Engineer: This site on the BrnT family toxin combines an exposed strand edge, charged side chains and hydrophobic patches. How does a binder pay for displacing water from so mixed a surface?

The target is: MTQTNIVWNEDKRLRNIRDHDVDFVDVDDTFFMDYYALTLPDNRHSEQRFVTVAMNGVGAILFVCYAYEENGDIALISARRADASERTQYEAQR

The starting minibinder is: PPLPMTPEEREVAERAARALREAGNPVRGLEKLPDGRPAVIVPARAQLSEALARANAVVRGEGYVIHASMRRDEQGRLFTAAFLVRDDEQ

This is the structural model for those sequences.
Amino acid sequence: MTQTNIVWNEDKRLRNIRDHDVDFVDVDDTFFMDYYALTLPDNRHSEQRFVTVAMNGVGAILFVCYAYEENGDIALISARRADASERTQYEAQR
Amino acid sequence: PPLPMTPEEREVAERAARALREAGNPVRGLEKLPDGRPAVIVPARAQLSEALARANAVVRGEGYVIHASMRRDEQGRLFTAAFLVRDDEQ
């Protein structure tokens, strides 16, 4: 059985709340299991990063940046609410 | 036998655990996980967000930062491992 944990640095979580009013605890299992998620690689870094637009367990559409750790865990980097264009793209494929 | 925490690790973990309990989160235990990182084990609760922030502030005073990991036990129940990571391990 494959287990993927969502992990983060607490300082980043607090910064993210300050900057985006989104708590990493709201980036839950539902977000990463969303069948309609839009995911793009972010190749601007030495470590591979990804951006995903998806809906979390309470129906918020979020834009989340993350990286995979060597063990397969998802390390959250930033999270914000999707803007109108991103939300429209997400909803168009539903 | 499990690897023991150092006295410093235990003291910092106990301070983090106290902060979590004062914020209304029971603490399941203090463990040094197989990767060698000390952790405070917390069941998932509605008040976890503020509790983690309080615990992080406490351990920051000792030169640590919390790395949180949301995990599931063998029964599928969510819990958080709050790892204590030294600033100089960046």

Analyst: We can compare each candidate with the parent sequence, the best design so far. All structures and binding outcomes here are computed predictions, not measurements.

Engineer: Take binder substitutions N56R, R71F, R72P and A82R. N56 touches target E10 and hydrogen-bonds to D11, R71 meets target N5, R72 pairs with target D29, and A82 has no steady partner. Is the combination favourable?

Analyst: No, it is predicted to be strongly unfavourable, with no reliable bound arrangement. Proline may distort the binder's third strand, but no single substitution can be blamed.

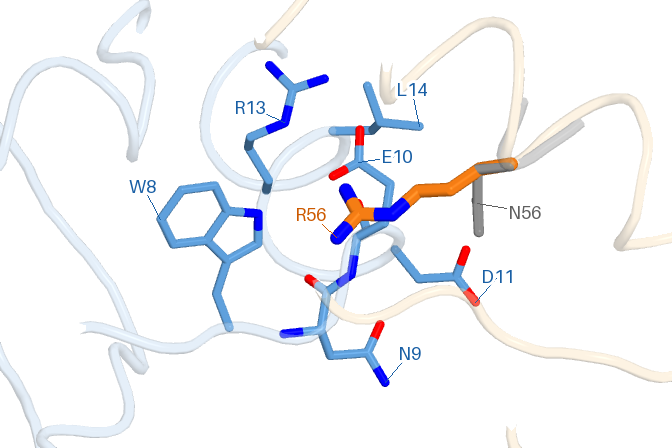
N56R is overlaid on the parent pose, old side chain gray and new orange, with target W8, N9, E10, D11, R13 and L14 in blue. Dashes in these pictures mark polar contacts in a single prediction; some don't hold up in repeat predictions, and the text doesn't count them.

Engineer: Would N56T alone, at that second-helix contact with target E10 and D11, strengthen binding?

Analyst: No, predicted binding weakens greatly, and the docking becomes uncertain. Threonine probably cannot reproduce the reach and geometry of asparagine's amide.

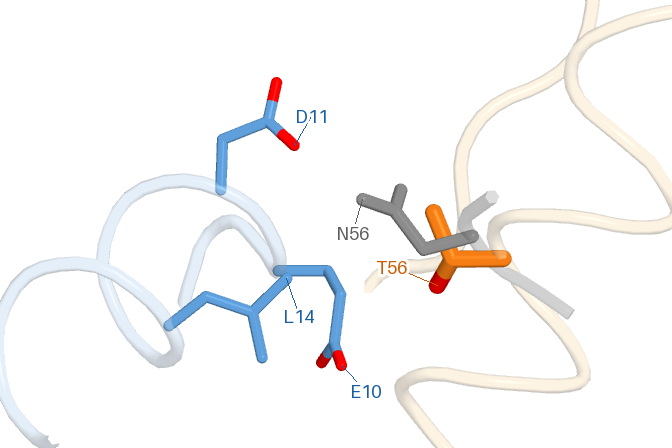
N56T is shown with target E10, D11 and L14.

Engineer: Binder H67, on the third strand, rests against target N9 and hydrogen-bonds to it. Is H67I a downgrade?

Analyst: No, a large predicted upgrade, and it enters the parent sequence. I67 still lies against target N9, which now hydrogen-bonds to binder Q90. Isoleucine's preference for strands may help.

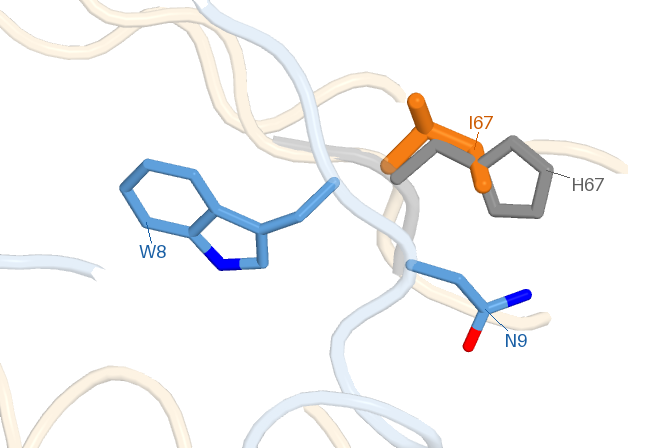
H67I is shown with target W8 and N9.

Engineer: Binder I66 meets target E10 through both packing and a backbone hydrogen bond. Is I66K favourable?

Analyst: No, it is modelled as very unfavourable, without a dependable pose. Despite its complementary charge, lysine may support the strand less well.

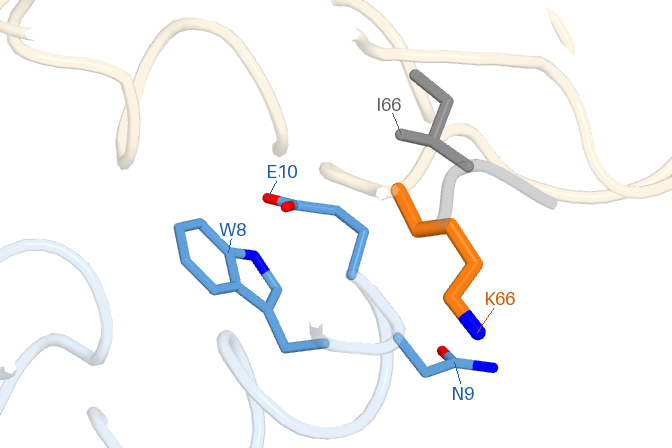
I66K is overlaid on the parent pose near target W8, N9 and E10.

Engineer: Binder A13, in the first helix, makes no steady target contact. Would A13V strengthen binding?

Analyst: No, binding is expected to weaken. V13 also lacks target contacts, and binder Q90 loses its bond to target N9, suggesting an indirect effect.

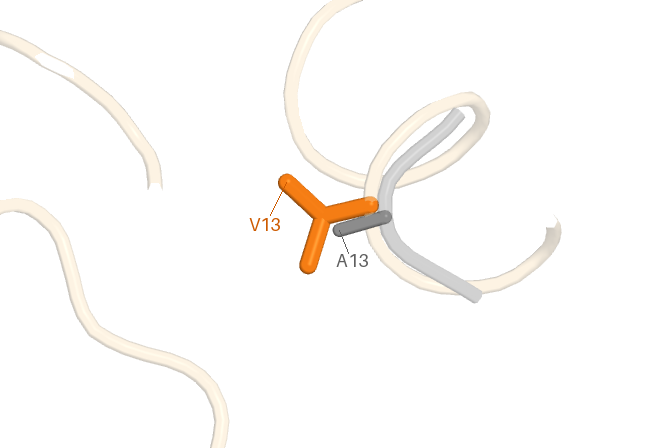
A13V is shown with no target residue nearby.

Engineer: Binder S49, in the second helix, hydrogen-bonds to target R13 and D23. Is S49Q a downgrade?

Analyst: Yes, a severe predicted downgrade, leaving no convincing complex. Glutamine is probably too long for this compact polar network.

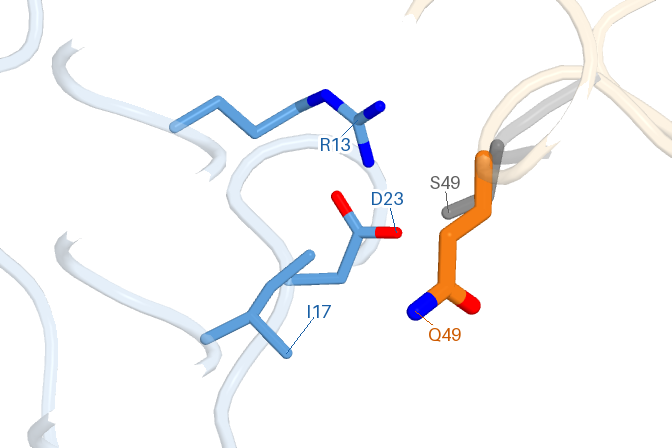
S49Q is shown with target R13, I17 and D23.

Engineer: Binder S69, on the third strand, only grazes target N5, I6 and V7. Is S69I favourable?

Analyst: No, the prediction is strongly unfavourable. I69 packs against target N5 and V7, but binder A53 and Q90 lose contact with target L14 and N9, respectively. The added bulk may shift the binder.

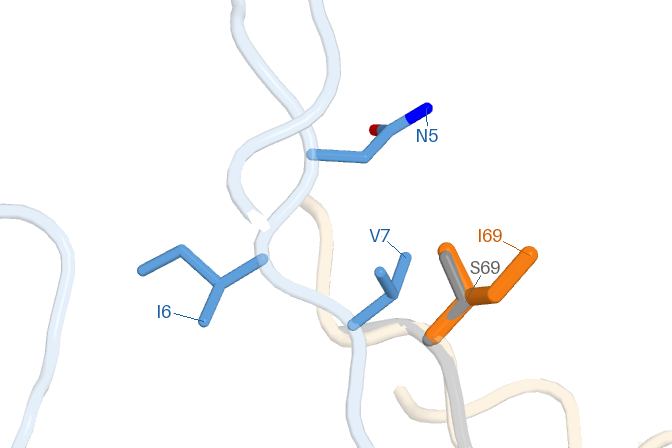
S69I is shown with target N5, I6 and V7.

Engineer: Consider L52M, R60K, A68M and M70T. On the binder's helix, L52 brushes target W8, E10 and R13, and R60 salt-bridges to target D11. On its strand, A68 and M70 bond to the backbone of target W8 and I6, respectively, and both touch W8. Would binding strengthen?

Analyst: No, computed binding weakens sharply, with no trustworthy pose. Disturbed packing around target W8 is plausible, though the effects cannot be separated.

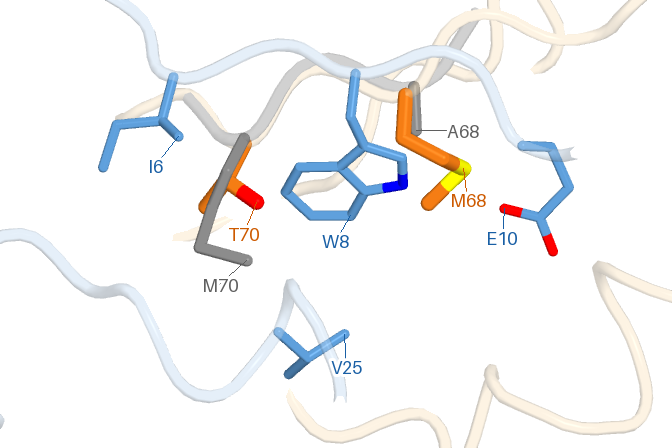
A68M and M70T are shown with target I6, W8, E10 and V25.

Engineer: Is I66V, trimming the binder side chain against target E10, a downgrade?

Analyst: Yes, a major one in the prediction, and the binder's placement becomes unclear. Valine suits strands, so isoleucine's exact packing seems to matter.

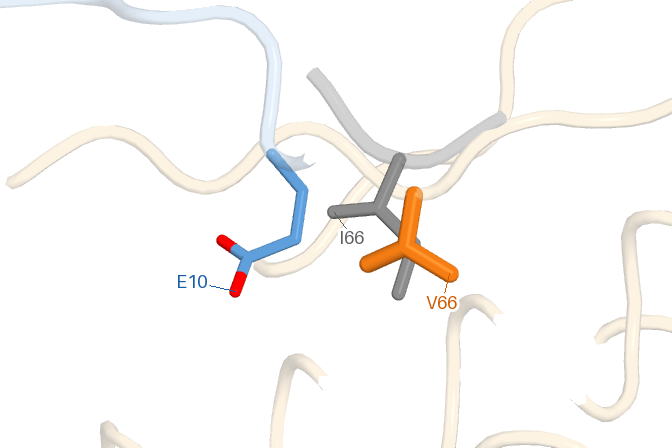
I66V is overlaid on the parent pose beside target E10.

Engineer: Binder L78, on the fourth strand, scarcely reaches target D29. Is L78F favourable?

Analyst: No, it is predicted to be highly unfavourable. F78 presses against target D29, perhaps shielding the carboxylate from water without compensation.

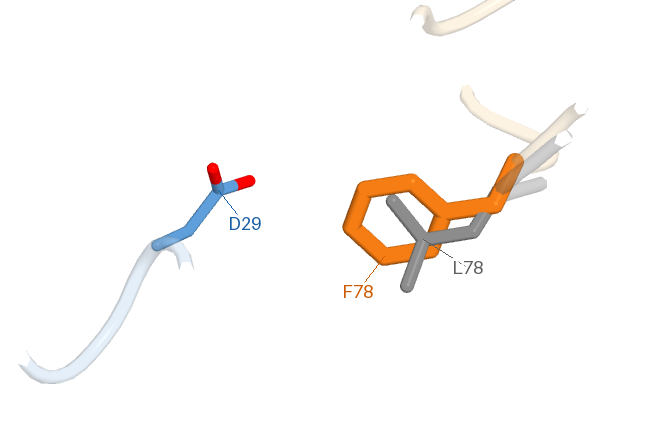
L78F is shown with target D29.

Engineer: Binder A53, in the second helix, touches target L14 and bonds through its backbone to target E10. Would A53L strengthen binding?

Analyst: No, modelled binding is much weaker. L53 still meets target L14, and binder L52 gains packing against target E10, but the backbone bond disappears. Leucine may displace the helix.

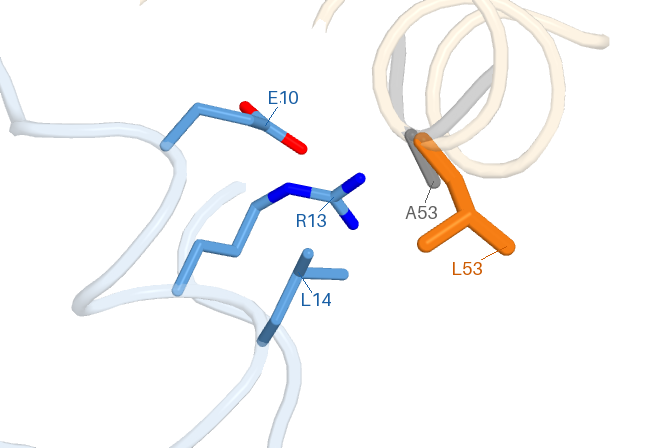
A53L is shown with target E10, R13 and L14.

Engineer: Is I66P, where the binder's backbone pairs with target E10, a downgrade?

Analyst: Yes, a large computed downgrade, with no settled docking. Proline lacks an amide hydrogen and probably disrupts strand pairing.

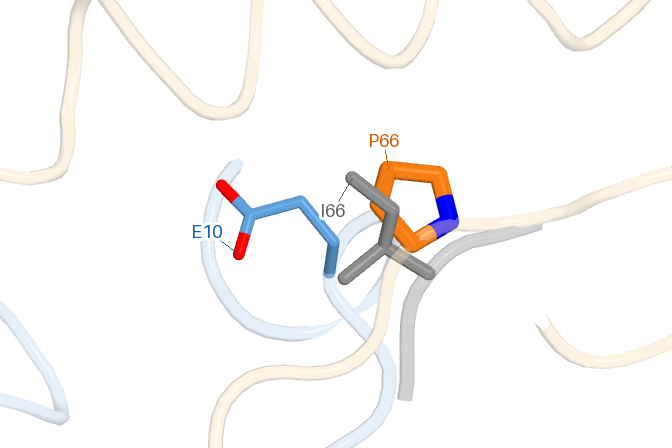
I66P is overlaid on the parent pose beside target E10.

Engineer: Is N56K favourable, replacing the binder's amide beside target E10 and D11?

Analyst: No, the prediction is very unfavourable, and no reliable pose emerges. Positive charge apparently cannot replace asparagine's fit.

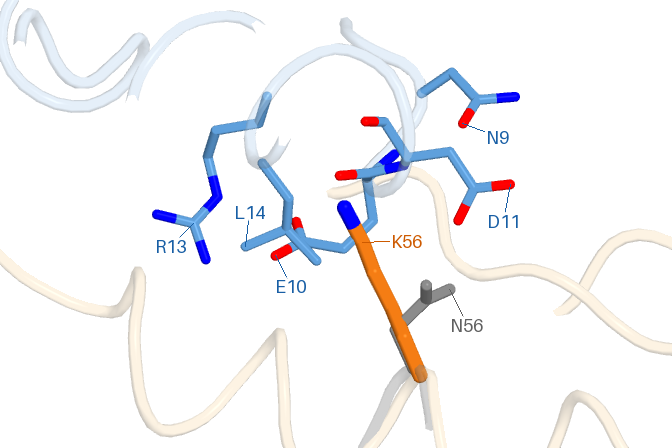
N56K is overlaid on the parent pose near target N9, E10, D11, R13 and L14.

Engineer: Would P43A, E50P, N56Q and I67Q together strengthen binding? Binder P43 and E50 lack steady partners, N56 meets target E10 and D11, and I67 meets target N9.

Analyst: No, predicted binding falls steeply. Q56 keeps asparagine's contacts, but Q67 only skims the target, and binder A53 and Q90 lose target L14 and N9. Proline in the second helix is one possible cause.

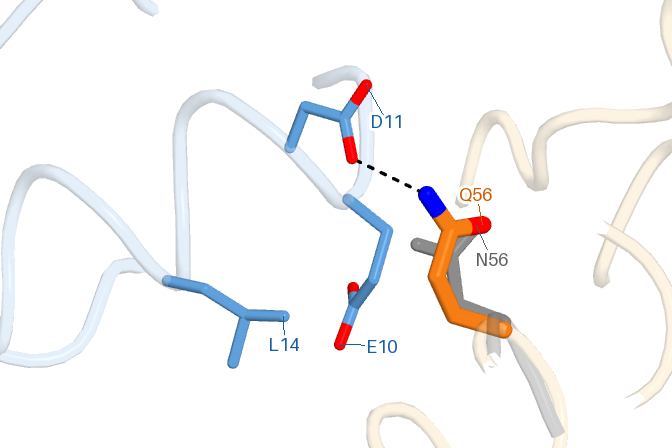
N56Q is shown with target E10, D11 and L14.

Engineer: Binder R60 forms a salt bridge with target D11. Is R60M a downgrade?

Analyst: Yes, a large predicted downgrade, with the complex poorly defined. Neutral methionine cannot form that bridge, which likely anchors the helix.

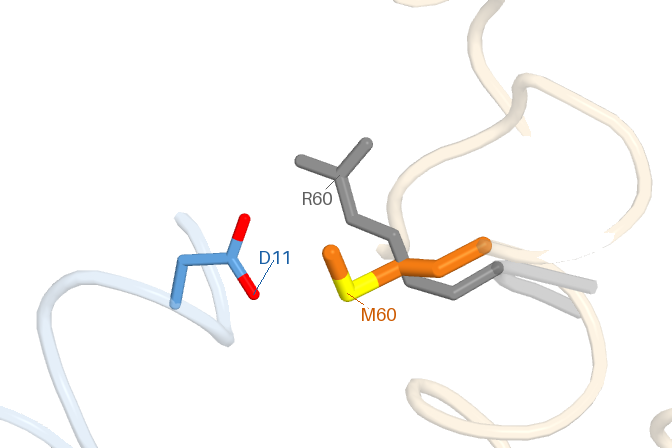
R60M is shown with target D11.

Engineer: Binder A44 sits in a loop without steady target contact. Is A44H favourable?

Analyst: Yes, it is predicted to be favourable and joins the parent sequence. H44 lightly touches target V25, and binder M70 gains target D28, although binder A53 loses its bond to target E10. Histidine may extend the interface's edge.

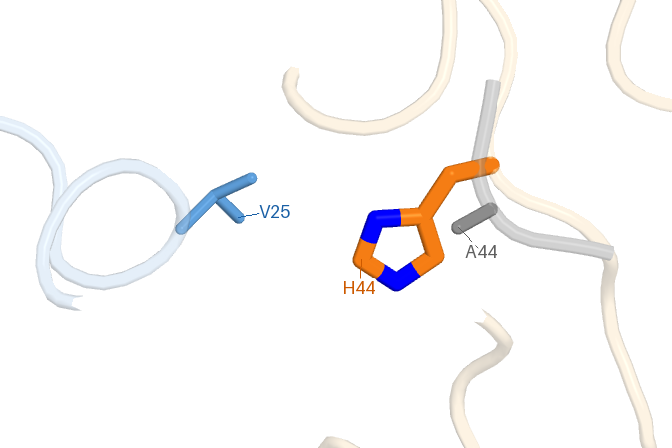
A44H is shown with target V25.

Engineer: Would E62L, I67H, T80V and F83R strengthen binding? Binder I67 touches target N9, while E62 on the second helix and T80 and F83 on the fourth strand have no steady partners.

Analyst: Yes, modelled binding strengthens, and all four are carried forward. The restored H67 contacts target N9, and R83 grazes target V7. Binder H44 now hydrogen-bonds to target V25's backbone, S69 bonds to target N5, and L52 meets target R13. The fold may settle differently, but no substitution earns individual credit.

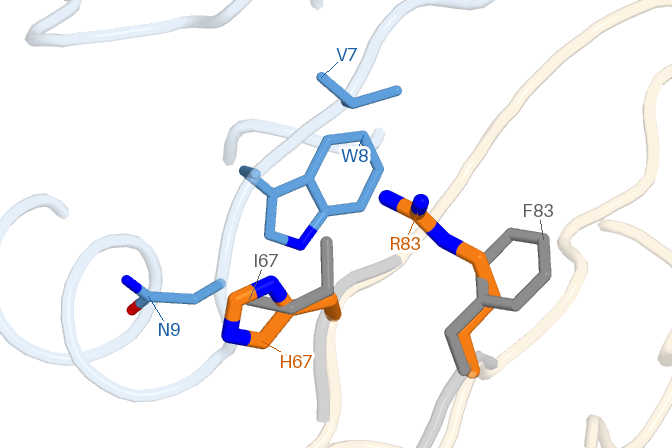
I67H and F83R are shown with target V7, W8 and N9.

Engineer: Binder M70 pairs with target I6's backbone and nestles among target I6, W8, V25 and D28. Is M70H a downgrade?

Analyst: Yes, a large predicted downgrade. H70 keeps the backbone bond but packs only against target W8 and V25. Binder S69 gains target V7, while H44 and L48 lose target V25 and L52 loses target R13. A rigid, polar ring probably fits here less well than flexible methionine.

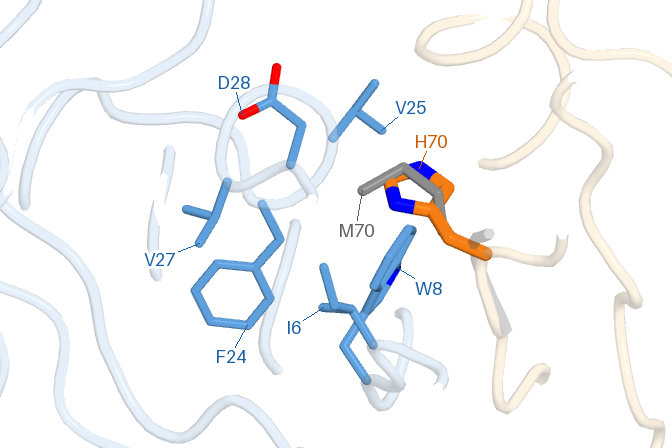
M70H is shown with target I6, W8, F24, V25, V27 and D28.

Engineer: Which candidate ranks best overall?

Analyst: The one carrying A44H, E62L, T80V and F83R, with position 67 back at histidine. Its predicted binding is far better than the start's, and its interface is modelled with confidence.

Its sequence is: PPLPMTPEEREVAERAARALREAGNPVRGLEKLPDGRPAVIVPHRAQLSEALARANAVVRGLGYVIHASMRRDEQGRLFVAARLVRDDEQ

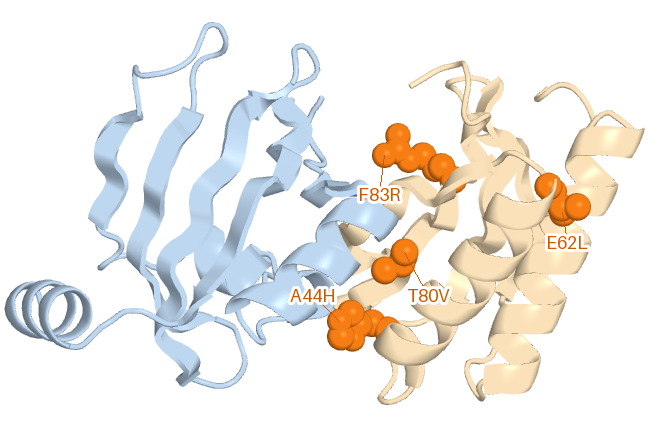
The final complex shows the target in pale blue and the binder in pale orange, with side chains that differ from the start as orange spheres.

Engineer: What does this target want from a binder?

Analyst: The predictions favour a strand whose positions 66, 68 and 70 pair with the backbone of target E10, W8 and I6. They prefer isoleucine at 66 and flexible, hydrophobic methionine at 70, while 67 accepts isoleucine or histidine depending on context. Binder A68, R71 and R72 also make contacts, though none is varied alone.

On the binder's helix, they favour small, polar S49 by target R13 and D23, small A53 against target L14, and N56's amide and R60's positive charge at target D11. A loop histidine at 44 can reach target V25. They argue against extra bulk at binder positions 49, 53, 69 and 78, proline in the pairing strand, and replacing a well-fitted residue with lysine merely because an acid lies nearby.